# Recognizing an acidic surface on a DUF937 protein

An aspartate sits between a proline and a glutamate near the start of a helix in the target, a DUF937 domain-containing protein from Alphaproteobacteria. With neighbouring helices and a short loop, it forms a largely acidic site, approached here by a 117-residue nanobody (VHH). All structures and binding effects described here are computed predictions, and none comes from a laboratory measurement.

Target sequence: MSLLDGLKGALGGLVEQAQAQLLPELLSKALASTSLGSLQGLLEKLQASGLGPQVASWLGSGANQPVTAEQIEAALGDTIIGKIASTFNRSPDEVAGFLAAHLPTLINALSPNGTLQPHA

Starting nanobody: QLQLVESGGGLVQAGGSLRLSCTASGSTYSMGWFRQGPGKEREFVAYIYVRSGDTYYADSVKGRFTISRDNAKNTLYLQMNSLKSEDTAVYYCAAQPTPGAADRRVWGKGTRVTVSS

Structure prediction before any mutation:
């Protein structure tokens, strides 16, 4: 089973919502249940955890630097990932991979002027 | 080579209880239970992080199922109470040997649970 197929099977609705650009609202709701509070709080946590270059690239106009599920899990920790997973009604071990796959593109789309903006 | 062996499945009447077990042959970062009902996709049931002991549950089983682990025996448990017919499924133990992507998750062969009404 490919990674994409596994994510579609376990997180099917989330993948479809990302394609329809509803992911910012769903992720923001999940983050509100955590100490991060918001997408901005998520970015600040990633920056504080050593992923500053990656976050900067997502906010910028150049190519997005990738991030791995291991890096996401290390940066956020089990508690935050678990609370996000509970809001999505999904297994925690799948959330880090989902964020790694989608967060760069999502943040880039939400920051046309280099800063994170509310989805219109 | 990490191996997972499940046991404890069976036939039980609605309202009853079962306890599933899963023994791991090596160290794990996290472990969980998934299930696949007739004609359905495999779905998340419960999850535990080995180091912290933190647990997480699917909405459909919260308050009825309890995941736990005996670290000395390297064994994962799922206590299933107040069973319903919709809990009928093959239950799979899964583990991540290291942090990261779910595509490195190791699976057991599964144990069948049938809940009769």
């Amino acid at each position: 089973m490919s990674l994409l197929d596994g994510l579609k099977g376990a997180l099917g609705g989330l993948v479809e919502q990302a394609q329809a650009q509803l992911l910012p609202e769903l992720l923001s709701k999940a983050l509100a249940s955590t100490s991060l509070g918001s997408l901005q709080g998520l970015l600040e946590k990633l920056q504080a955890s050593g992923l500053g270059p990656q976050v900067a690239s997502w906010l910028g106009s150049g190519a997005n630097q990738p991030v791995t599920a291991e890096q996401i899990e290390a940066a956020l920790g089990d508690t935050i990932i678990g609370k996000i997973a509970s809001t999505f009604n999904r297994s925690p071990d799948e959330v880090a991979g989902f964020l790694a796959a989608h967060l760069p593109t999502l943040i880039n789309a939400l920051s046309p002027n280099g800063t994170l903006q509310p989805h219109a | 080579q990490l191996q997972l062996v499940e046991s404890g499945g069976g036939l039980v009447q609605a309202g009853g209880s079962l306890r599933l077990s899963c023994t791991a042959s090596g160290s794990t970062y996290s472990m969980g239970w998934f299930r696949q009902g007739p004609g359905k996709e495999r779905e998340f049931v419960a999850y535990i992080y080995v180091r912290s002991g933190d647990t997480y549950y699917a909405d459909s089983v919260k308050g009825r199922f309890t995941i736990s682990r005996d670290n000395a025996k390297n064994t994962l448990y799922l206590q299933m109470n107040s069973l319903k017919s919709e809990d009928t499924a093959v239950y799979y133990c899964a583990a991540q040997p290291t942090p990261g992507a779910a595509d490195r998750r190791v699976w057991g062969k599964g144990t069948r649970v049938t809940v009769s009404s």

Residues are numbered sequentially along each chain, not by an antibody scheme. Every swap is made in the binder, and each variant is built on and compared with the current lead, the best design up to that point.

## Around target D93 and E94

When R105T is introduced, the predicted complex with the target is far weaker. In the starting design, binder R105 forms salt bridges with target D93 and E94 and rests against the latter. Threonine is short and neutral, so it cannot replace a long side chain carrying positive charge to the carboxylates. The variant has no reliable binding pose and is dropped.

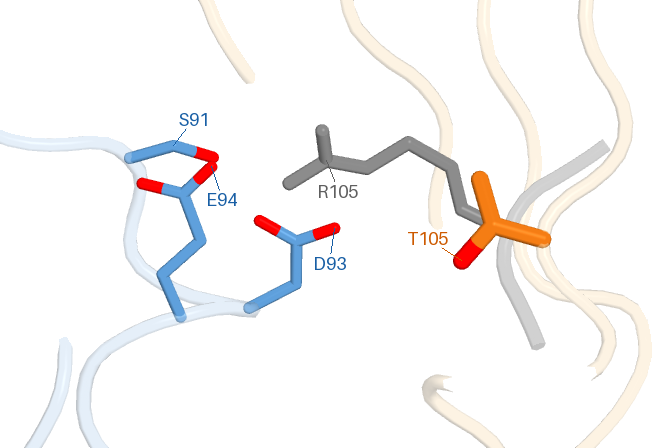
R105T laid onto the earlier design's pose, with the old side chain in gray, the new one in orange and target S91, D93 and E94 in blue. The close-ups each come from a single predicted structure, whose polar contacts are dashed; some don't hold up in repeat predictions, and the text doesn't count them.

In silico, the affinity of the R105N variant declines sharply relative to the current lead. Asparagine can donate hydrogen bonds to acids, but it lacks arginine's charge and reach, and the binder cannot be placed with confidence. Polarity alone seems a poor substitute for the salt bridges, and the starting design stays.

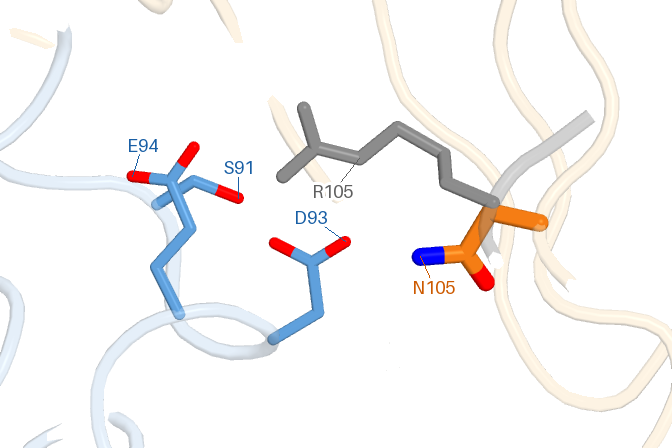
R105N laid onto the earlier design's pose, beside target S91, D93 and E94.

For Q96N, the model indicates greatly improved binding to the target. Binder Q96 simply lies against target D93, whereas N96 keeps that contact and adds a hydrogen bond. The side chain is shorter by a methylene, which plausibly sets the same amide group in a better position for the carboxylate.

The change also reaches target E73, which gains a hydrogen bond from binder Y49 and contact with binder P99 while losing its hydrogen bond to binder Y29. The benefit may therefore include a wider settling of the interface. This variant becomes the current lead, and Q96N is carried forward.

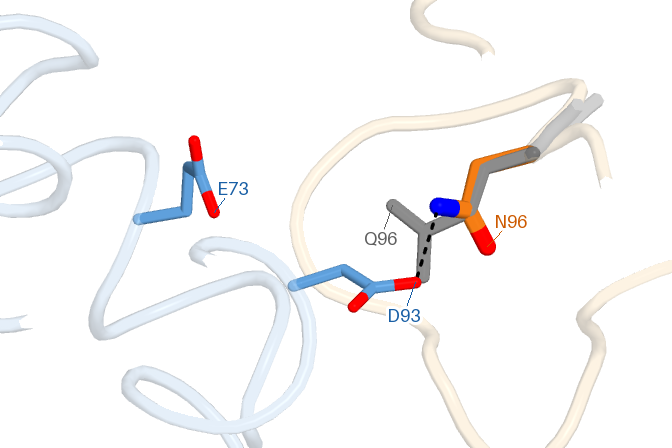
Q96N with target E73 and D93.

There is reason to expect that R105T, now made alongside N96, makes binding much weaker. The current lead still pairs binder R105 with target D93 and E94, and with threonine no dependable pose emerges. The hydrogen bond from binder N96 apparently cannot stand in for those salt bridges, so arginine stays.

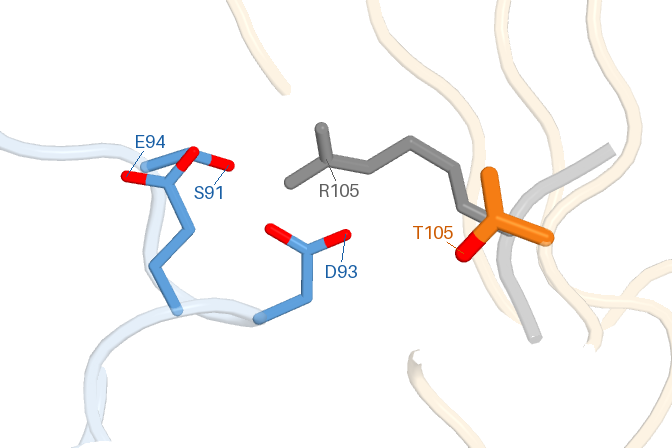
R105T superimposed on the earlier design's pose, near target S91, D93 and E94.

## The surface around target P92

Y49I is likely a major setback. Binder Y49 lies against target D78 and P92 and hydrogen-bonds to target E73. Isoleucine offers a nonpolar surface but has neither the flat ring nor the hydroxyl, and the variant finds no convincing pose. It is set aside, without showing which of the two losses matters more.

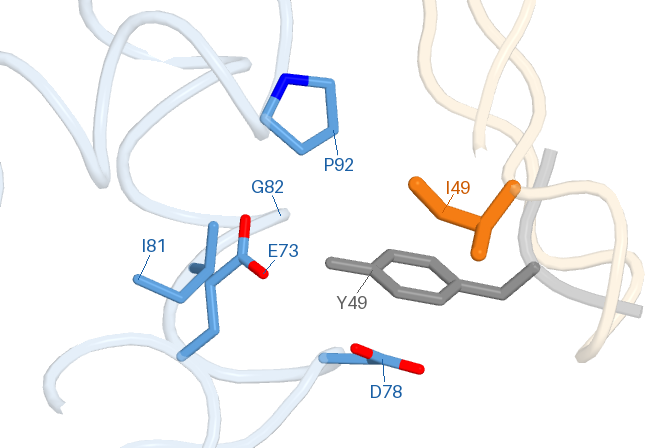
Y49I among target E73, D78, I81, G82 and P92.

When Y47L is introduced, the modelled complex is much weaker. Binder Y47 sits against target P92 and D93, and aromatic faces often make good partners for a proline ring. Leucine leaves the binder's placement uncertain, suggesting that a smaller aliphatic group cannot cover this patch. The swap is not kept.

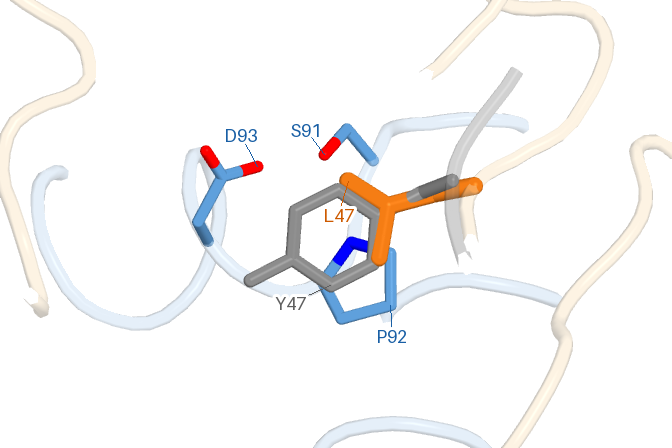
Y47L with target S91, P92 and D93.

The computed affinity of the Y47W variant falls far below that of the current lead. Tryptophan is aromatic, yet no trustworthy pose replaces the tyrosine's fit against target P92 and D93. Taken with the leucine result, this suggests a need for tyrosine's particular size and shape, or possibly its hydroxyl. Binder Y47 stays.

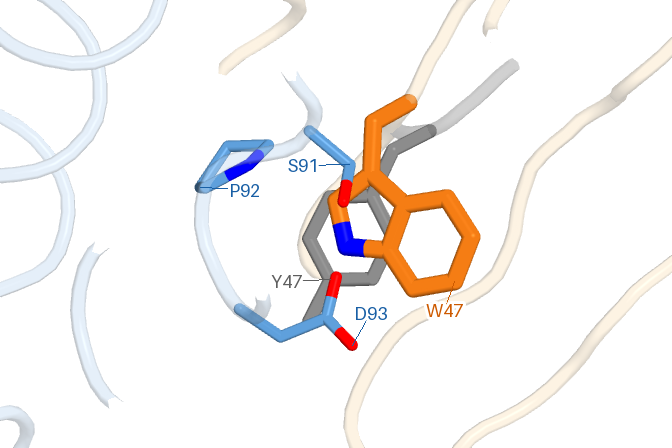
Y47W with target S91, P92 and D93.

For Y49V, the model indicates severely impaired binding. Valine is smaller still than isoleucine and probably cannot span target D78 and P92 as the ring does, let alone reach target E73. Its pose is unresolved, and the current lead stands.

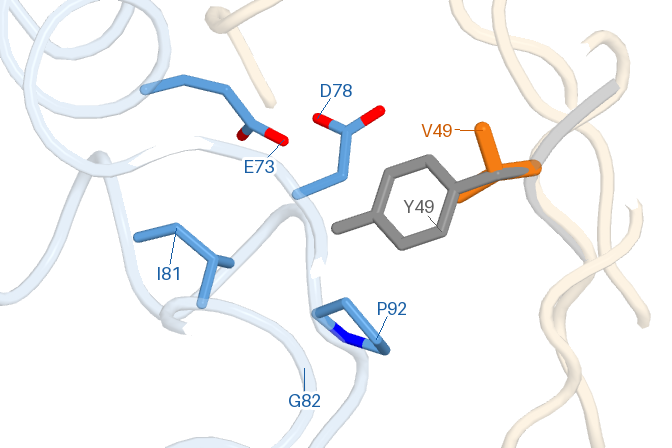
Y49V laid onto the earlier design's pose, among target E73, D78, I81, G82 and P92.

## Across the acidic helices

There is reason to expect that A102V makes binding weaker. Binder A102 nestles against target D93 and E94, and valine touches the same residues, so the contacts do not explain the decline. Its extra methyl groups may crowd the acids that binder N96 and R105 engage. Alanine is retained.

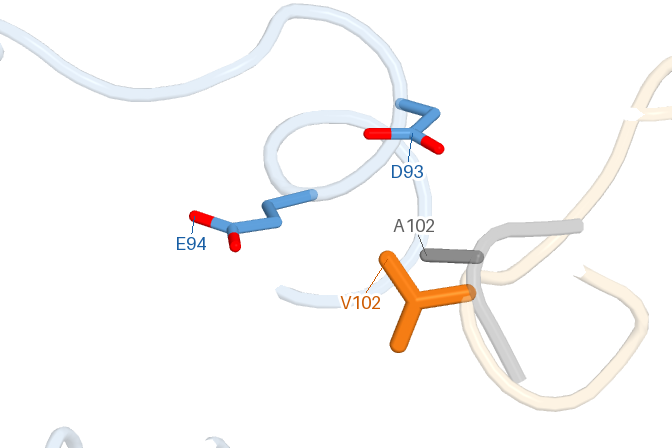
A102V with target D93 and E94, the old binder laid onto the new pose.

Y49N is likely a large step backward. An amide could in principle hydrogen-bond to target E73 or D78, but it is short and offers little of the surface that tyrosine presents to target P92. With no credible pose, the variant is discarded.

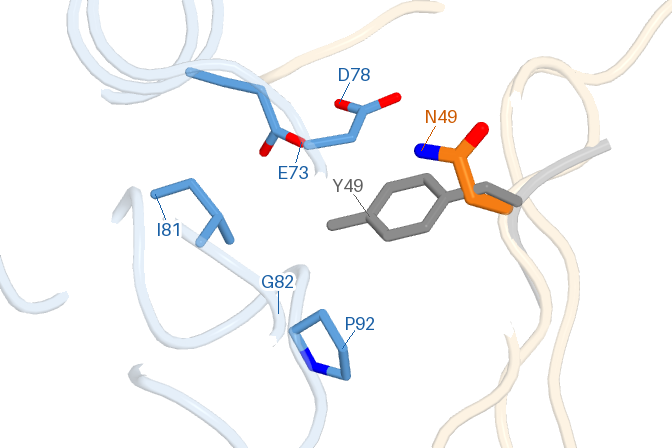
Y49N laid onto the earlier design's pose, among target E73, D78, I81, G82 and P92.

When R104N is introduced, the predicted complex is about as tight as before. Binder R104 forms a salt bridge with target E70 in the starting design but only grazes it in the current lead, and N104 makes no lasting contact. There seems to be little to lose here, in contrast to the closely engaged arginine next door. The swap is not adopted.

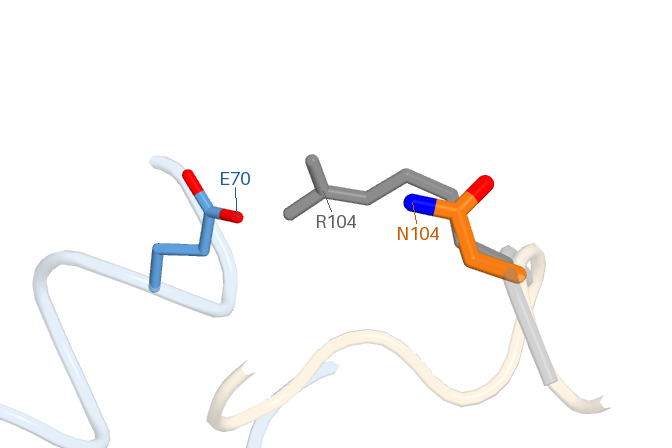
R104N with target E70.

In silico, the affinity of the Y49D variant drops steeply. The ring against target D78 and P92 is lost, and no reliable pose remains. Repulsion from target E73 and D78 may add to the cost, but the neutral swaps already tried here also fare badly, so the missing ring is the simpler explanation. Tyrosine stays.

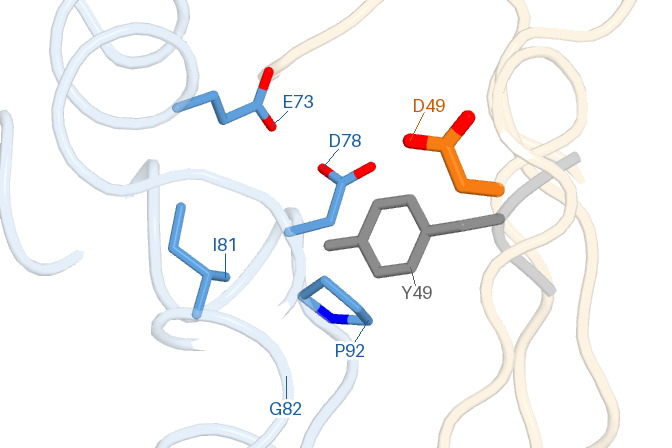
Y49D among target E73, D78, I81, G82 and P92.

For G100I, the model indicates essentially unaltered binding. Binder G100 only brushes target A69, E70, E73 and A96, while isoleucine settles against target E70. Elsewhere, a hydrogen bond forms between the backbones of binder A102 and target D93, and binder Y49 loses its bond to target E73. The gains and the loss may cancel, and the current lead keeps glycine.

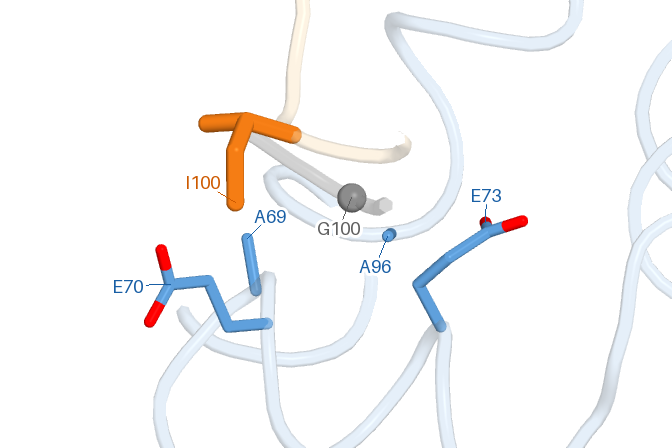
G100I with target A69, E70, E73 and A96.

There is reason to expect that R51S makes binding neither stronger nor weaker. Neither arginine nor serine holds a steady contact with the target from this position. Even against an acidic site, a positive charge seems to add little without a nearby partner. The current lead is unchanged.

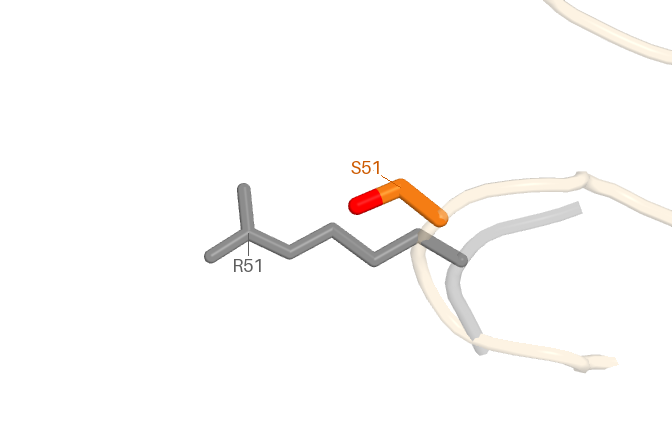
R51S, with no target residue close enough to be drawn.

Y49F is likely a wash. Phenylalanine preserves the packing against target D78 and P92 but gives up the hydrogen bond to target E73, which binder Y29 takes over. Since isoleucine, valine, asparagine and aspartate all fare far worse, the ring appears to be the important feature and the hydroxyl dispensable. The current lead retains tyrosine.

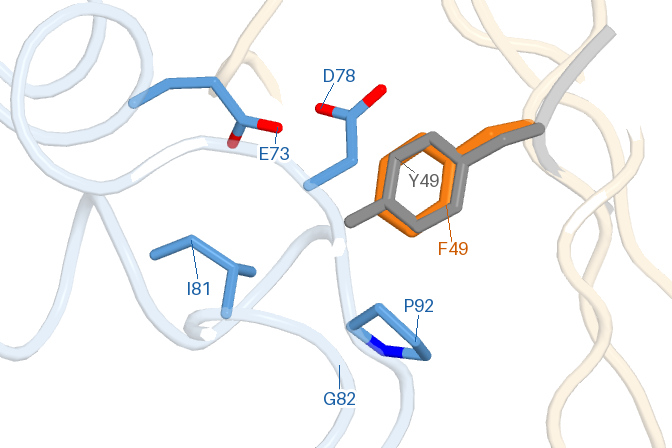
Y49F among target E73, D78, I81, G82 and P92.

## The carboxylates of target D78, D93 and E94

When D54N is introduced, the predicted complex is tighter. Binder D54 makes only glancing contact with target T79, whereas N54 hydrogen-bonds to target D78 and T79. The swap preserves size while turning a negative group into a neutral hydrogen-bond donor, which probably relieves repulsion from target D78 as well.

Nearby bonds rearrange. Binder S52 gains a hydrogen bond to target D78, binder Y56 regains one to that residue's backbone, and binder Y29 trades its bond to target D78 for one to target E73. The variant becomes the current lead, carrying D54N together with Q96N.

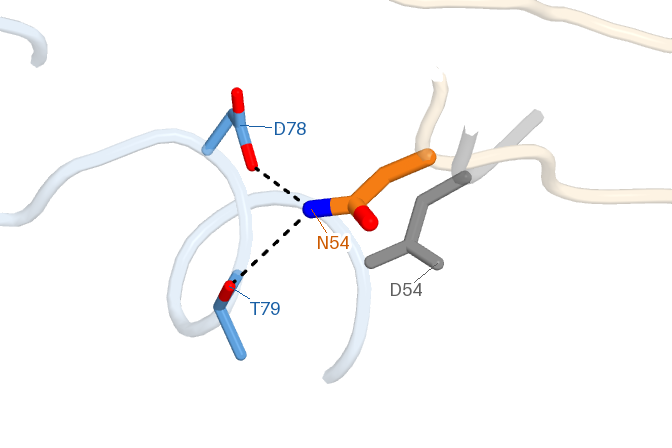
D54N with target D78 and T79.

The computed affinity of the R105Q variant declines sharply relative to the current lead. Glutamine is longer than threonine or asparagine, but it too cannot form salt bridges with target D93 and E94, and it yields no well-defined pose. All three replacements are neutral, which points to charge, perhaps together with arginine's reach and shape. Binder R105 stays.

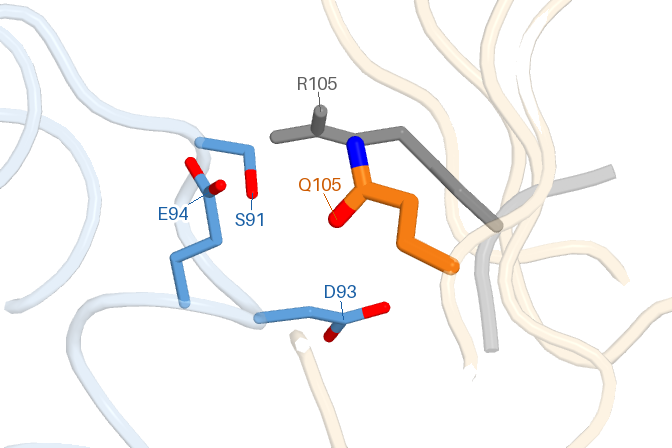
R105Q with target S91, D93 and E94.

## The interface as a whole

The best design overall combines D54N and Q96N. It is predicted to bind far better than the starting nanobody, although confidence in its modelled interface is only moderate.

Final nanobody: QLQLVESGGGLVQAGGSLRLSCTASGSTYSMGWFRQGPGKEREFVAYIYVRSGNTYYADSVKGRFTISRDNAKNTLYLQMNSLKSEDTAVYYCAANPTPGAADRRVWGKGTRVTVSS

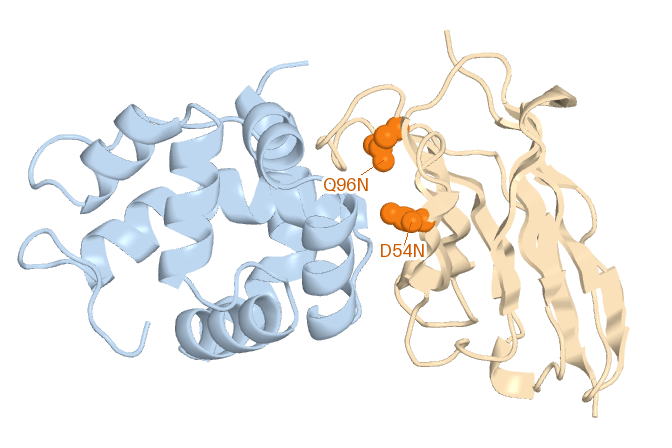
The whole final complex, with the target in pale blue, the binder in pale orange and the side chains that differ from the start as orange spheres.

The predictions favor aromatic packing around target P92, with tyrosine at binder position 47 and tyrosine or phenylalanine at 49. Binder F34, F44 and Y56 extend this packing, though no variant tests them. For the surrounding acids, the favored binder residues are arginine at 105 against target D93 and E94, asparagine at 96 for target D93, and asparagine at 54 for target D78 and T79, with a small alanine at binder position 102.

Binder positions 51, 100 and 104 tolerate the swaps tried, though the final model does show binder R104 bridging to target E70 and the backbone of binder G100 bonding to target E73. On the binder, the predictions argue against neutralizing 105, removing the ring at 49, putting leucine or tryptophan at 47, enlarging 102 to valine, or leaving an acid at 54 where an amide can bond to the target.